Engineer: How does a binder grip a site that mixes acidic loops with exposed aromatic side chains? The target is the hydrogenase maturation nickel metallochaperone HypA from Phycisphaerae, and the binder is a nanobody.

Target sequence: MAQGTAMVCTNCQFSLEAWEDGNPYGIDADKLLIEGLSRQEAKVNFYHPQPPPDGAFEFGVDVPHLCLACAFEFCVDNEEPTSTCPSCQSPKICDLWELESKTCPKCRRGTFVSDGFMIS

Starting nanobody: QVQLVESGGGSVQAGGSLRLSCAASGYTLSNYAIGWFRQAPGKEREGVAALDASRGRTYYADSVKGRFTVSLDNAKNTVYLQMNSLKPEDTALYYCAAASYGSSFWDYEDFYKYWGQGTQVTVSA

Structure prediction before any mutation:
């Protein structure tokens, strides 16, 4: 089972949905090797309990992040990780699943708390 | 160069206990999800347990819940599989494996990039 929660700022109510699994993907061999698409374009997502897609190989996860400096939302590929925000270049990036107690970048006054529990 | 090495396998009578170790060279195990897999003769390899220390998550196959415990010793850079109340059906070659991310797909071999050579566990009736 995949688990999830809402991460909510205690002051301004900015909220993000965080999932334990992130965005799992496999690389579609036909897209990559036959159609000549980039690795990024060849990603095919699948989510528990869906099985891996037909024709996928090389597996990884695109992990949702929040920039704690500028509030930009983006994904970091766990197989080709980056360490800075693509918008502002700050190293203060955070996996959404780990936001609890982090200072909210929108208001800079509250912190995130986990609010609720979800299962898929 | 990354190397995983299992140890601690052996023979034991049903009801007994064993502790398997998975030691690594070339990287810090707390930065990875570490899975234990087993393959019994004539069967497909299956997931047994996994640990994602960075996220504080553990996962267990239903067949081993309550009997097996996975843990990490950071000082020794070693993951353990404590196996209690062993049964003959636990007889298998046990492997440790490493992935860069732990998830609800913890028992899916294709997510694991590095594998040990395995250690044999034999449980007699």
């Amino acid at each position: 089972m995949a688990q999830g929660t809402a991460m909510v700022c205690t002051n301004c109510q900015f909220s993000l949905e965080a999932w334990e699994d992130g965005n799992p993907y496999g690389i579609d061999a036909d897209k990559l090797l036959i159609e000549g698409l980039s690795r990024q374009e060849a990603k095919v997502n699948f989510y528990h309990p869906q099985p891996p897609p037909d024709g996928a190989f090389e597996f990884g996860v695109d992990v949702p992040h929040l920039c704690l400096a500028c509030a930009f939302e983006f994904c970091v590929d766990n197989e080709e990780p980056t360490s800075t925000c693509p918008s502002c270049q700050s190293p203060k990036i955070c996996d959404l699943w780990e936001l609890e107690s982090k200072t909210c970048p929108k208001c800079r006054r509250g912190t995130f708390v986990s609010d609720g529990f979800m299962i898929s | 160069q990354v190397q995983l090495v299992e140890s601690g396998g052996g023979s034991v009578q049903a009801g007994g206990s064993l502790r398997l170790s998975c030691a690594a060279s070339g990287y810090t195990l707390s930065n990875y999800a570490i899975g234990w897999f087993r393959q019994a003769p004539g069967k497909e390899r299956e997931g047994v347990a996994a640990l994602d220390a960075s996220r504080g998550r553990t996962y267990y196959a239903d067949s081993v819940k309550g009997r097996f415990t996975v843990s990490l010793d950071n000082a020794k850079n070693t993951v353990y599989l404590q196996m209690n109340s062993l049964k003959p059906e636990d007889t298998a070659l046990y492997y440790c494996a490493a992935a860069s991310y732990g998830s609800s797909f913890w028992d899916y071999e294709d997510f694991y990039k590095y594998w040990g050579q395995g250690t044999q566990v034999t449980v007699s009736a």

Analyst: Carboxylates need water or polar partners, while aromatic rings pair well with nonpolar surfaces. Here CDR2 meets target E20, and CDR3 stretches from target D21 across to F46 and F59. All structures and binding effects come from prediction, not laboratory measurement. Numbering is sequential along each chain, without an antibody scheme.

Engineer: What about F to Y at position 105 and Y to W at position 108, both in CDR3?

Analyst: F105 rests against target P24, F46, Y47 and H48, and Y108 against target P52 and F59. The pair is predicted to be neutral, so the starting design remains the incumbent. Both rings keep their partners, and Y105 adds hydrogen bonds to the target backbone at Y47, H48 and Q50. These may only repay the cost of taking a hydroxyl out of water.

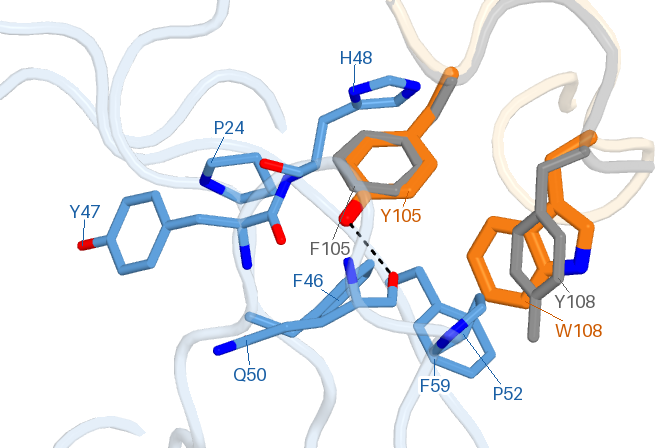
F to Y at position 105 and Y to W at position 108 near target F46, H48 and F59, with old side chains gray, new ones orange and target residues blue. In every panel, a dashed line is a polar contact in that particular model; the text counts only contacts that most of the models share.

Engineer: And Y to S at position 101 with F to S at position 111?

Analyst: In CDR3, Y101 hydrogen-bonds to the backbone of target E20 and touches D21, V61, V63 and N78. F111 covers target F46, F59 and G60. Predicted affinity decreases sharply, and no reliable binding arrangement emerges. Serines probably leave too much nonpolar surface uncovered.

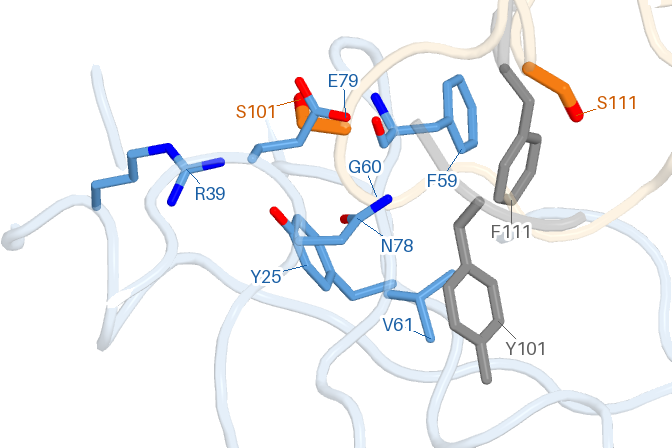
Y to S at positions 101 and 111, laid onto the earlier pose near target F59, V61 and N78.

Engineer: Take R to D at position 57 and D to Q at position 110.

Analyst: R57, in CDR2, forms a salt bridge with target E20 and a hydrogen bond with Q3. D110, in CDR3, lies against target F59. The calculation strongly disfavors this variant and cannot place it with confidence. Putting an acid opposite target E20 is a plausible cause, though the changes are not separated.

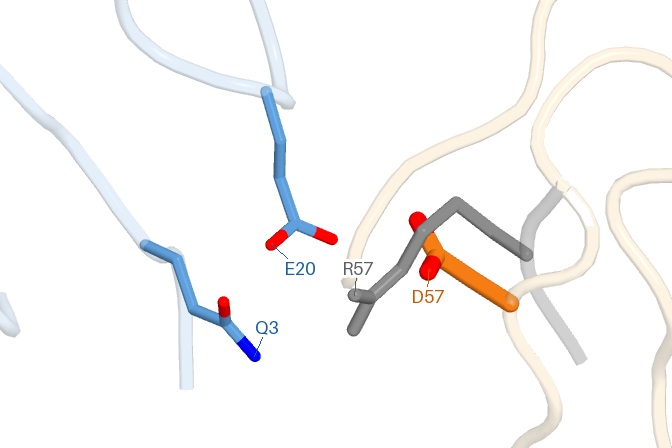
R to D at position 57, with target Q3 and E20.

Engineer: How about Y to M at position 101 and K to Q at position 113?

Analyst: Y101 spans target E20, V61 and V63, while K113 in CDR3 hydrogen-bonds to the backbone of target F59. This scores far below the incumbent, with an uncertain placement. Methionine lacks the ring and hydroxyl, and glutamine removes a positive charge near an acidic target. Either could matter.

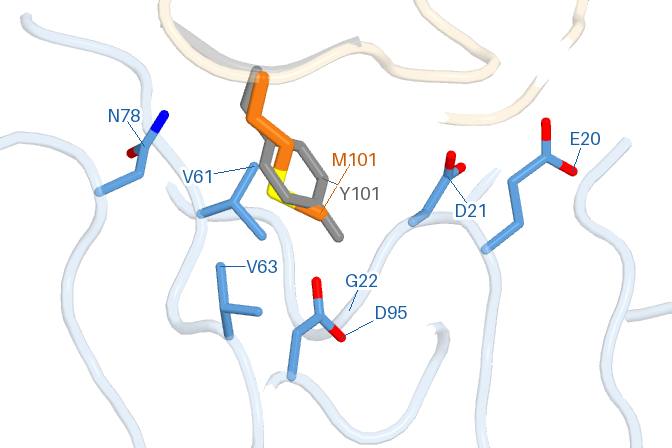
Y to M at position 101, with target E20, V61, V63 and N78.

Engineer: What of G to Y at position 102 and S to M at position 104?

Analyst: In CDR3, G102 just grazes target E20. S104 touches target H48 and hydrogen-bonds to D21 through both backbone and side chain. The pair is predicted to be severely damaging, leaving no dependable pose. Methionine cannot replace the serine hydroxyl, and tyrosine may crowd the loop.

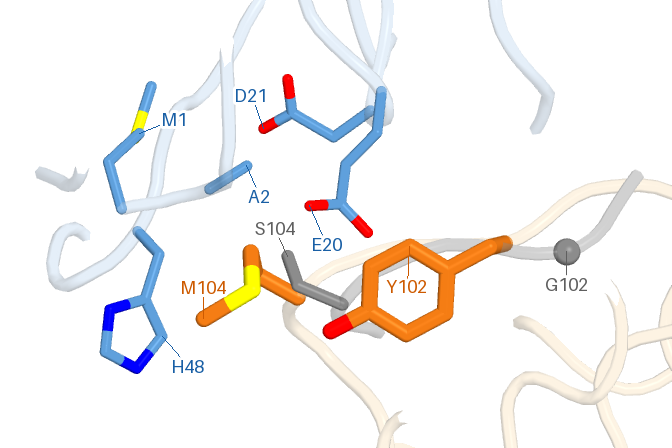
G to Y at position 102 and S to M at position 104, with target E20, D21 and H48.

Engineer: Consider R to T at position 57 with Y to V at position 101.

Analyst: Both original residues hold target E20, R57 by its carboxylate and Y101 by its backbone. Predicted affinity falls steeply, and the complex is poorly defined. The shorter side chains probably release that loop from both sides.

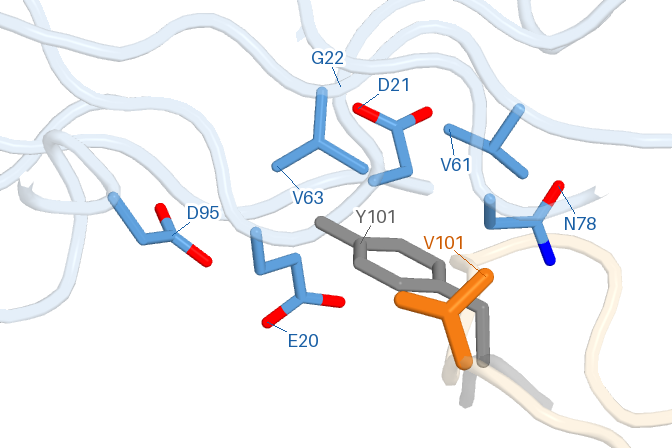
Y to V at position 101, with target E20, V61 and V63.

Engineer: And within CDR2, R to L at position 55 and Y to W at position 59?

Analyst: R55 hydrogen-bonds to the backbone of target E20 and leans on E20 and W97. Binder Y59 also hydrogen-bonds to target E20. The variant is predicted to be highly deleterious, with no trustworthy pose. Losing the guanidinium and hydroxyl likely deprives this acidic loop of polar partners.

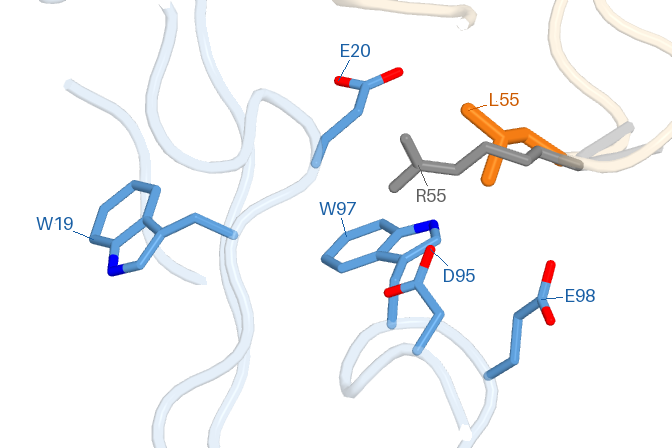
R to L at position 55, laid onto the earlier pose near target E20, W97 and E98.

Engineer: What happens with D to Y at position 52 and D to G at position 110?

Analyst: D52 in CDR2 has no consistent target contact, and D110 sits against target F59. The pair is predicted to be advantageous and becomes the incumbent. Y52 also lacks a lasting contact, and G110 only brushes target F59. Binder R55 gains a salt bridge to target E98 and R57 settles against E20, although binder Y59 loses its hydrogen bond. Shedding negative charge may suit this acidic target, but neither change can be credited alone.

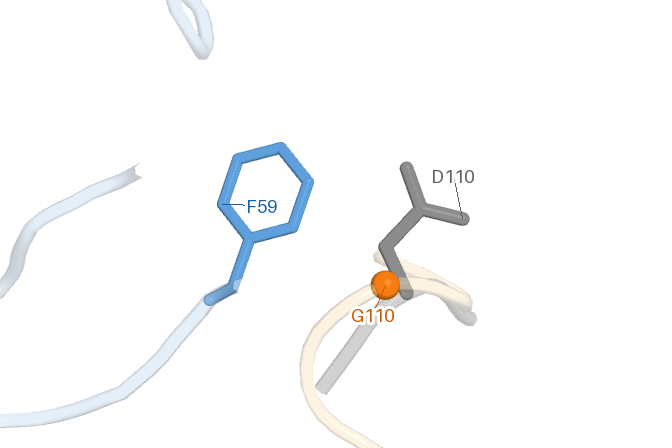
D to G at position 110, with target F59.

Engineer: From that incumbent, try R to K at position 57 and Y to I at position 108.

Analyst: R57 pairs with target E20, and Y108 covers target P52 and F59. The variant scores far lower and has no convincing placement. Charge and hydrophobicity survive, so the flat shapes of the guanidinium and the ring may matter.

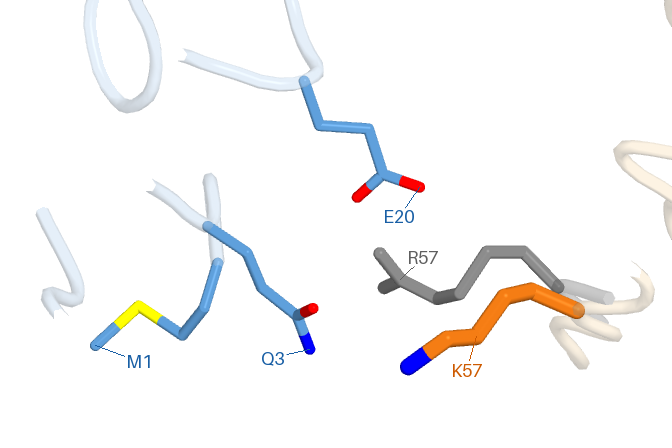
R to K at position 57, laid onto the earlier pose near target Q3 and E20.

Engineer: How about D to E at position 107 and G to L at position 110?

Analyst: D107 in CDR3 makes no regular target contact, and G110 scarcely reaches target F59. Predicted affinity increases, and both changes join Y52 in the new incumbent. L110 nestles against target F57 and F59, while E107 still has no stable partner there. Covering those rings with leucine is the likelier explanation, though it is not isolated.

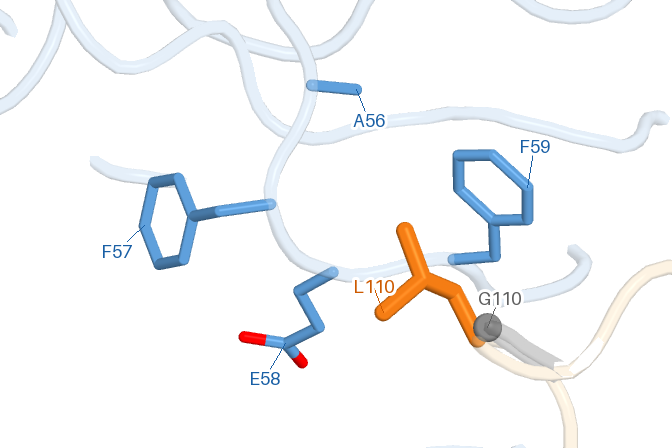
G to L at position 110, with target F57 and F59.

Engineer: And Y to N at position 101 with S to L at position 104?

Analyst: Y101 bonds to the backbone of target E20 and contacts V61, V63 and N78. S104 bonds to target D21 and touches A2. The calculation heavily disfavors the pair. N101 keeps only target N78, while L104 touches target M1, A2, D21 and H48 without the hydrogen bonds. Binder R55 also loses its bridge to target E98. Extra nonpolar contact apparently cannot offset these losses.

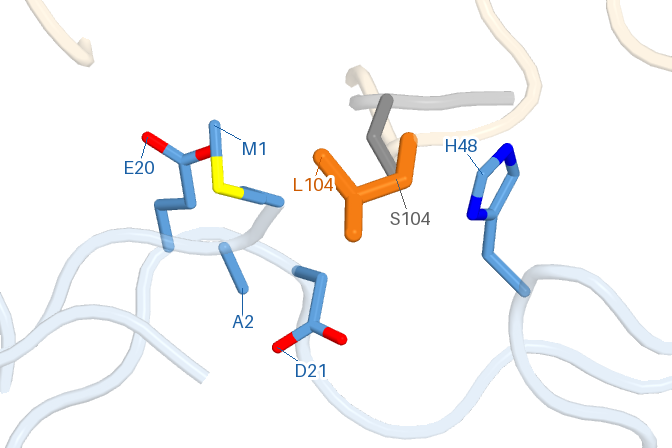
S to L at position 104, with target M1, A2, D21 and H48.

Engineer: Take S to K at position 104 and F to Y at position 105.

Analyst: S104 grips target D21, and F105 sits among target P24, F46, Y47 and H48. This scores below the incumbent. K104 keeps the backbone bond to target D21 but loses the side-chain bond and forms no salt bridge. Y105 again bonds to the target backbone. Since that tyrosine also appears in a neutral variant, suspicion falls on the lysine.

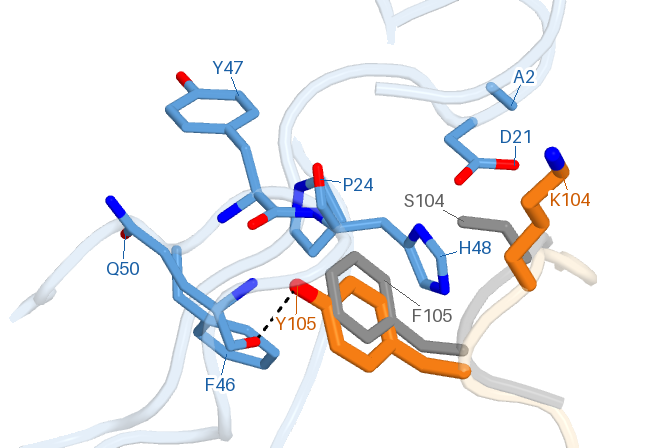
S to K at position 104 and F to Y at position 105, with target D21, F46 and H48.

Engineer: What about S to Y at position 100 and Y to L at position 108?

Analyst: S100 in CDR3 hydrogen-bonds to target N78, and Y108 lies on target P52 and F59. Predicted affinity decreases greatly. Y100 hardly meets target N78, while L108 keeps both partners and adds target F46. Binder K113 gains a salt bridge to target E79 as R55 loses its bridge to E98. The missing serine bond may contribute, but contacts alone leave the size of the drop unexplained.

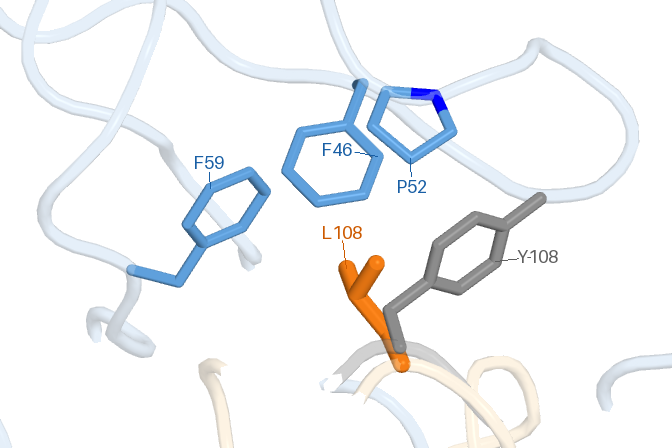
Y to L at position 108, with target F46, P52 and F59.

Engineer: Consider G to Y at position 102 with F to V at position 105.

Analyst: G102 lightly touches target E20, and F105 fills the space by target P24, F46, Y47 and H48. The pair is predicted to be very damaging, and its pose is unresolved. Valine may underfill that space, though Y102 also occurs in another strongly disfavored variant.

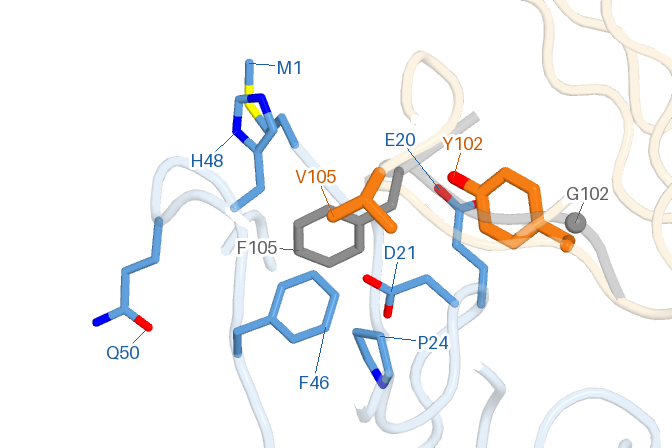
G to Y at position 102 and F to V at position 105, with target E20, P24, F46 and H48.

Engineer: And F to D at position 105 with L to I at position 110?

Analyst: F105 occupies that same aromatic patch, and L110 covers target F57 and F59. The variant scores far below the incumbent and cannot be positioned reliably. Burying a carboxylate among rings is probably costlier than rearranging leucine's branch.

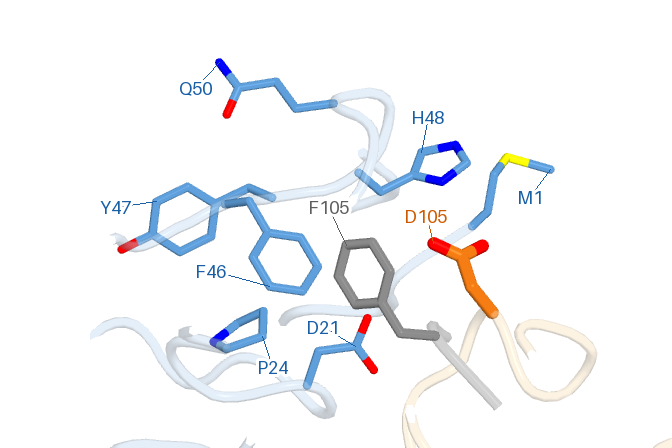
F to D at position 105, with target P24, F46, Y47 and H48.

Engineer: What of R to E at position 57 and Y to V at position 101?

Analyst: R57 touches target Q3 and bridges to E20, while Y101 reaches target E20, V61, V63 and N78. The predicted effect is strongly deleterious. E57 puts negative charge beside target E20, and V101 only skims target V61. Binder S103, Y108 and L110 also lose contacts, suggesting that repulsion and lost bulk together loosen the interface.

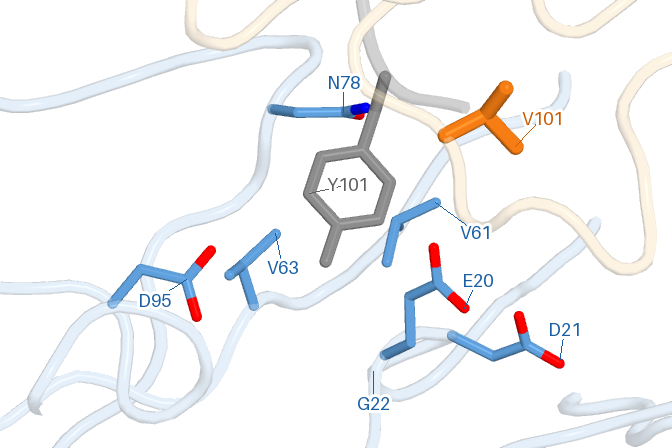
Y to V at position 101, with target E20, V61, V63 and N78.

Engineer: Try R to K at position 57 with Y to S at position 108.

Analyst: R57 lies against target Q3 and E20, and Y108 against target P52 and F59. Predicted affinity drops a long way. K57 keeps the salt bridge but loses arginine's close packing, and S108 retains only a faint touch on target P52. The charge pair alone seems unable to make up for the lost surface.

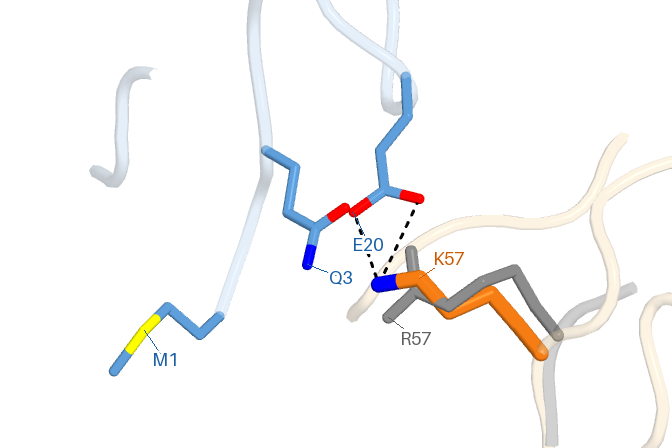
R to K at position 57, with target Q3 and E20.

Engineer: How about Y to V at position 101 and F to I at position 111?

Analyst: Y101 bonds to the backbone of target E20 and contacts V61, V63 and N78. F111 covers target F46, F59, G60 and V61. The pair is predicted to be tolerated, about level with the incumbent, which stays. The pose shifts, bringing V101 onto target P24, F59, G60 and V61, and I111 onto P52 and F59. Binder S100 gains a bond to target E79, while R55 loses its bridge to E98. Valine appears to take over some surface vacated by F111, so its cost probably depends on its neighbors.

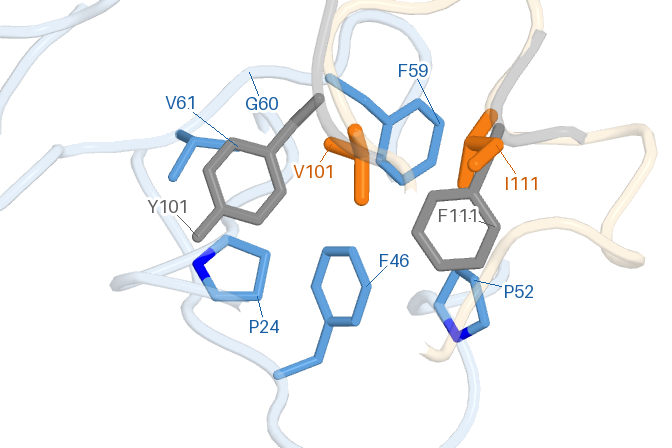
Y to V at position 101 and F to I at position 111, with the old binder laid onto the new pose near target P24, F59 and V61.

Engineer: Which design is best overall?

Analyst: The incumbent carrying D to Y at position 52, D to E at position 107 and D to L at position 110. It scores far above the start, with moderate confidence in its predicted interface.

Final nanobody: QVQLVESGGGSVQAGGSLRLSCAASGYTLSNYAIGWFRQAPGKEREGVAALYASRGRTYYADSVKGRFTVSLDNAKNTVYLQMNSLKPEDTALYYCAAASYGSSFWEYELFYKYWGQGTQVTVSA

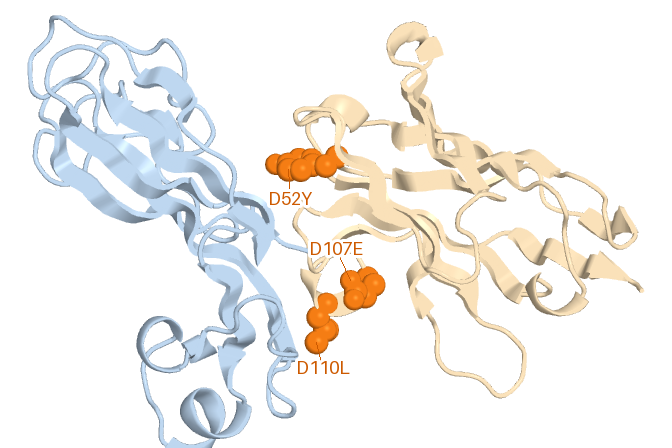
The final complex, with the target pale blue, the binder pale orange and side chains that differ from the start as orange spheres.

Engineer: So what does this target want from a binder?

Analyst: The predictions favor positive and polar groups along its acidic side. Binder R57 bridges to target E20, and R55 to target D95 and E98. Binder Y59 bonds to target E20 again in the final model. Small hydroxyl side chains suit binder positions 100 and 104, facing target N78 and D21, and K113 bonds to the backbone of target F59.

On the nonpolar side, they favor aromatic rings at binder positions 105 and 108, and leucine at 110 over target F57 and F59. Binder Y101 and F111 suit the surface around target V61, although valine and isoleucine together are tolerated in a shifted pose.

Since every variant pairs changes, individual preferences remain inferences. The calculations argue against replacing the CDR2 arginines, adding bulk at 100, 102 or 104, and putting acids or small polar residues against the target's aromatic rings.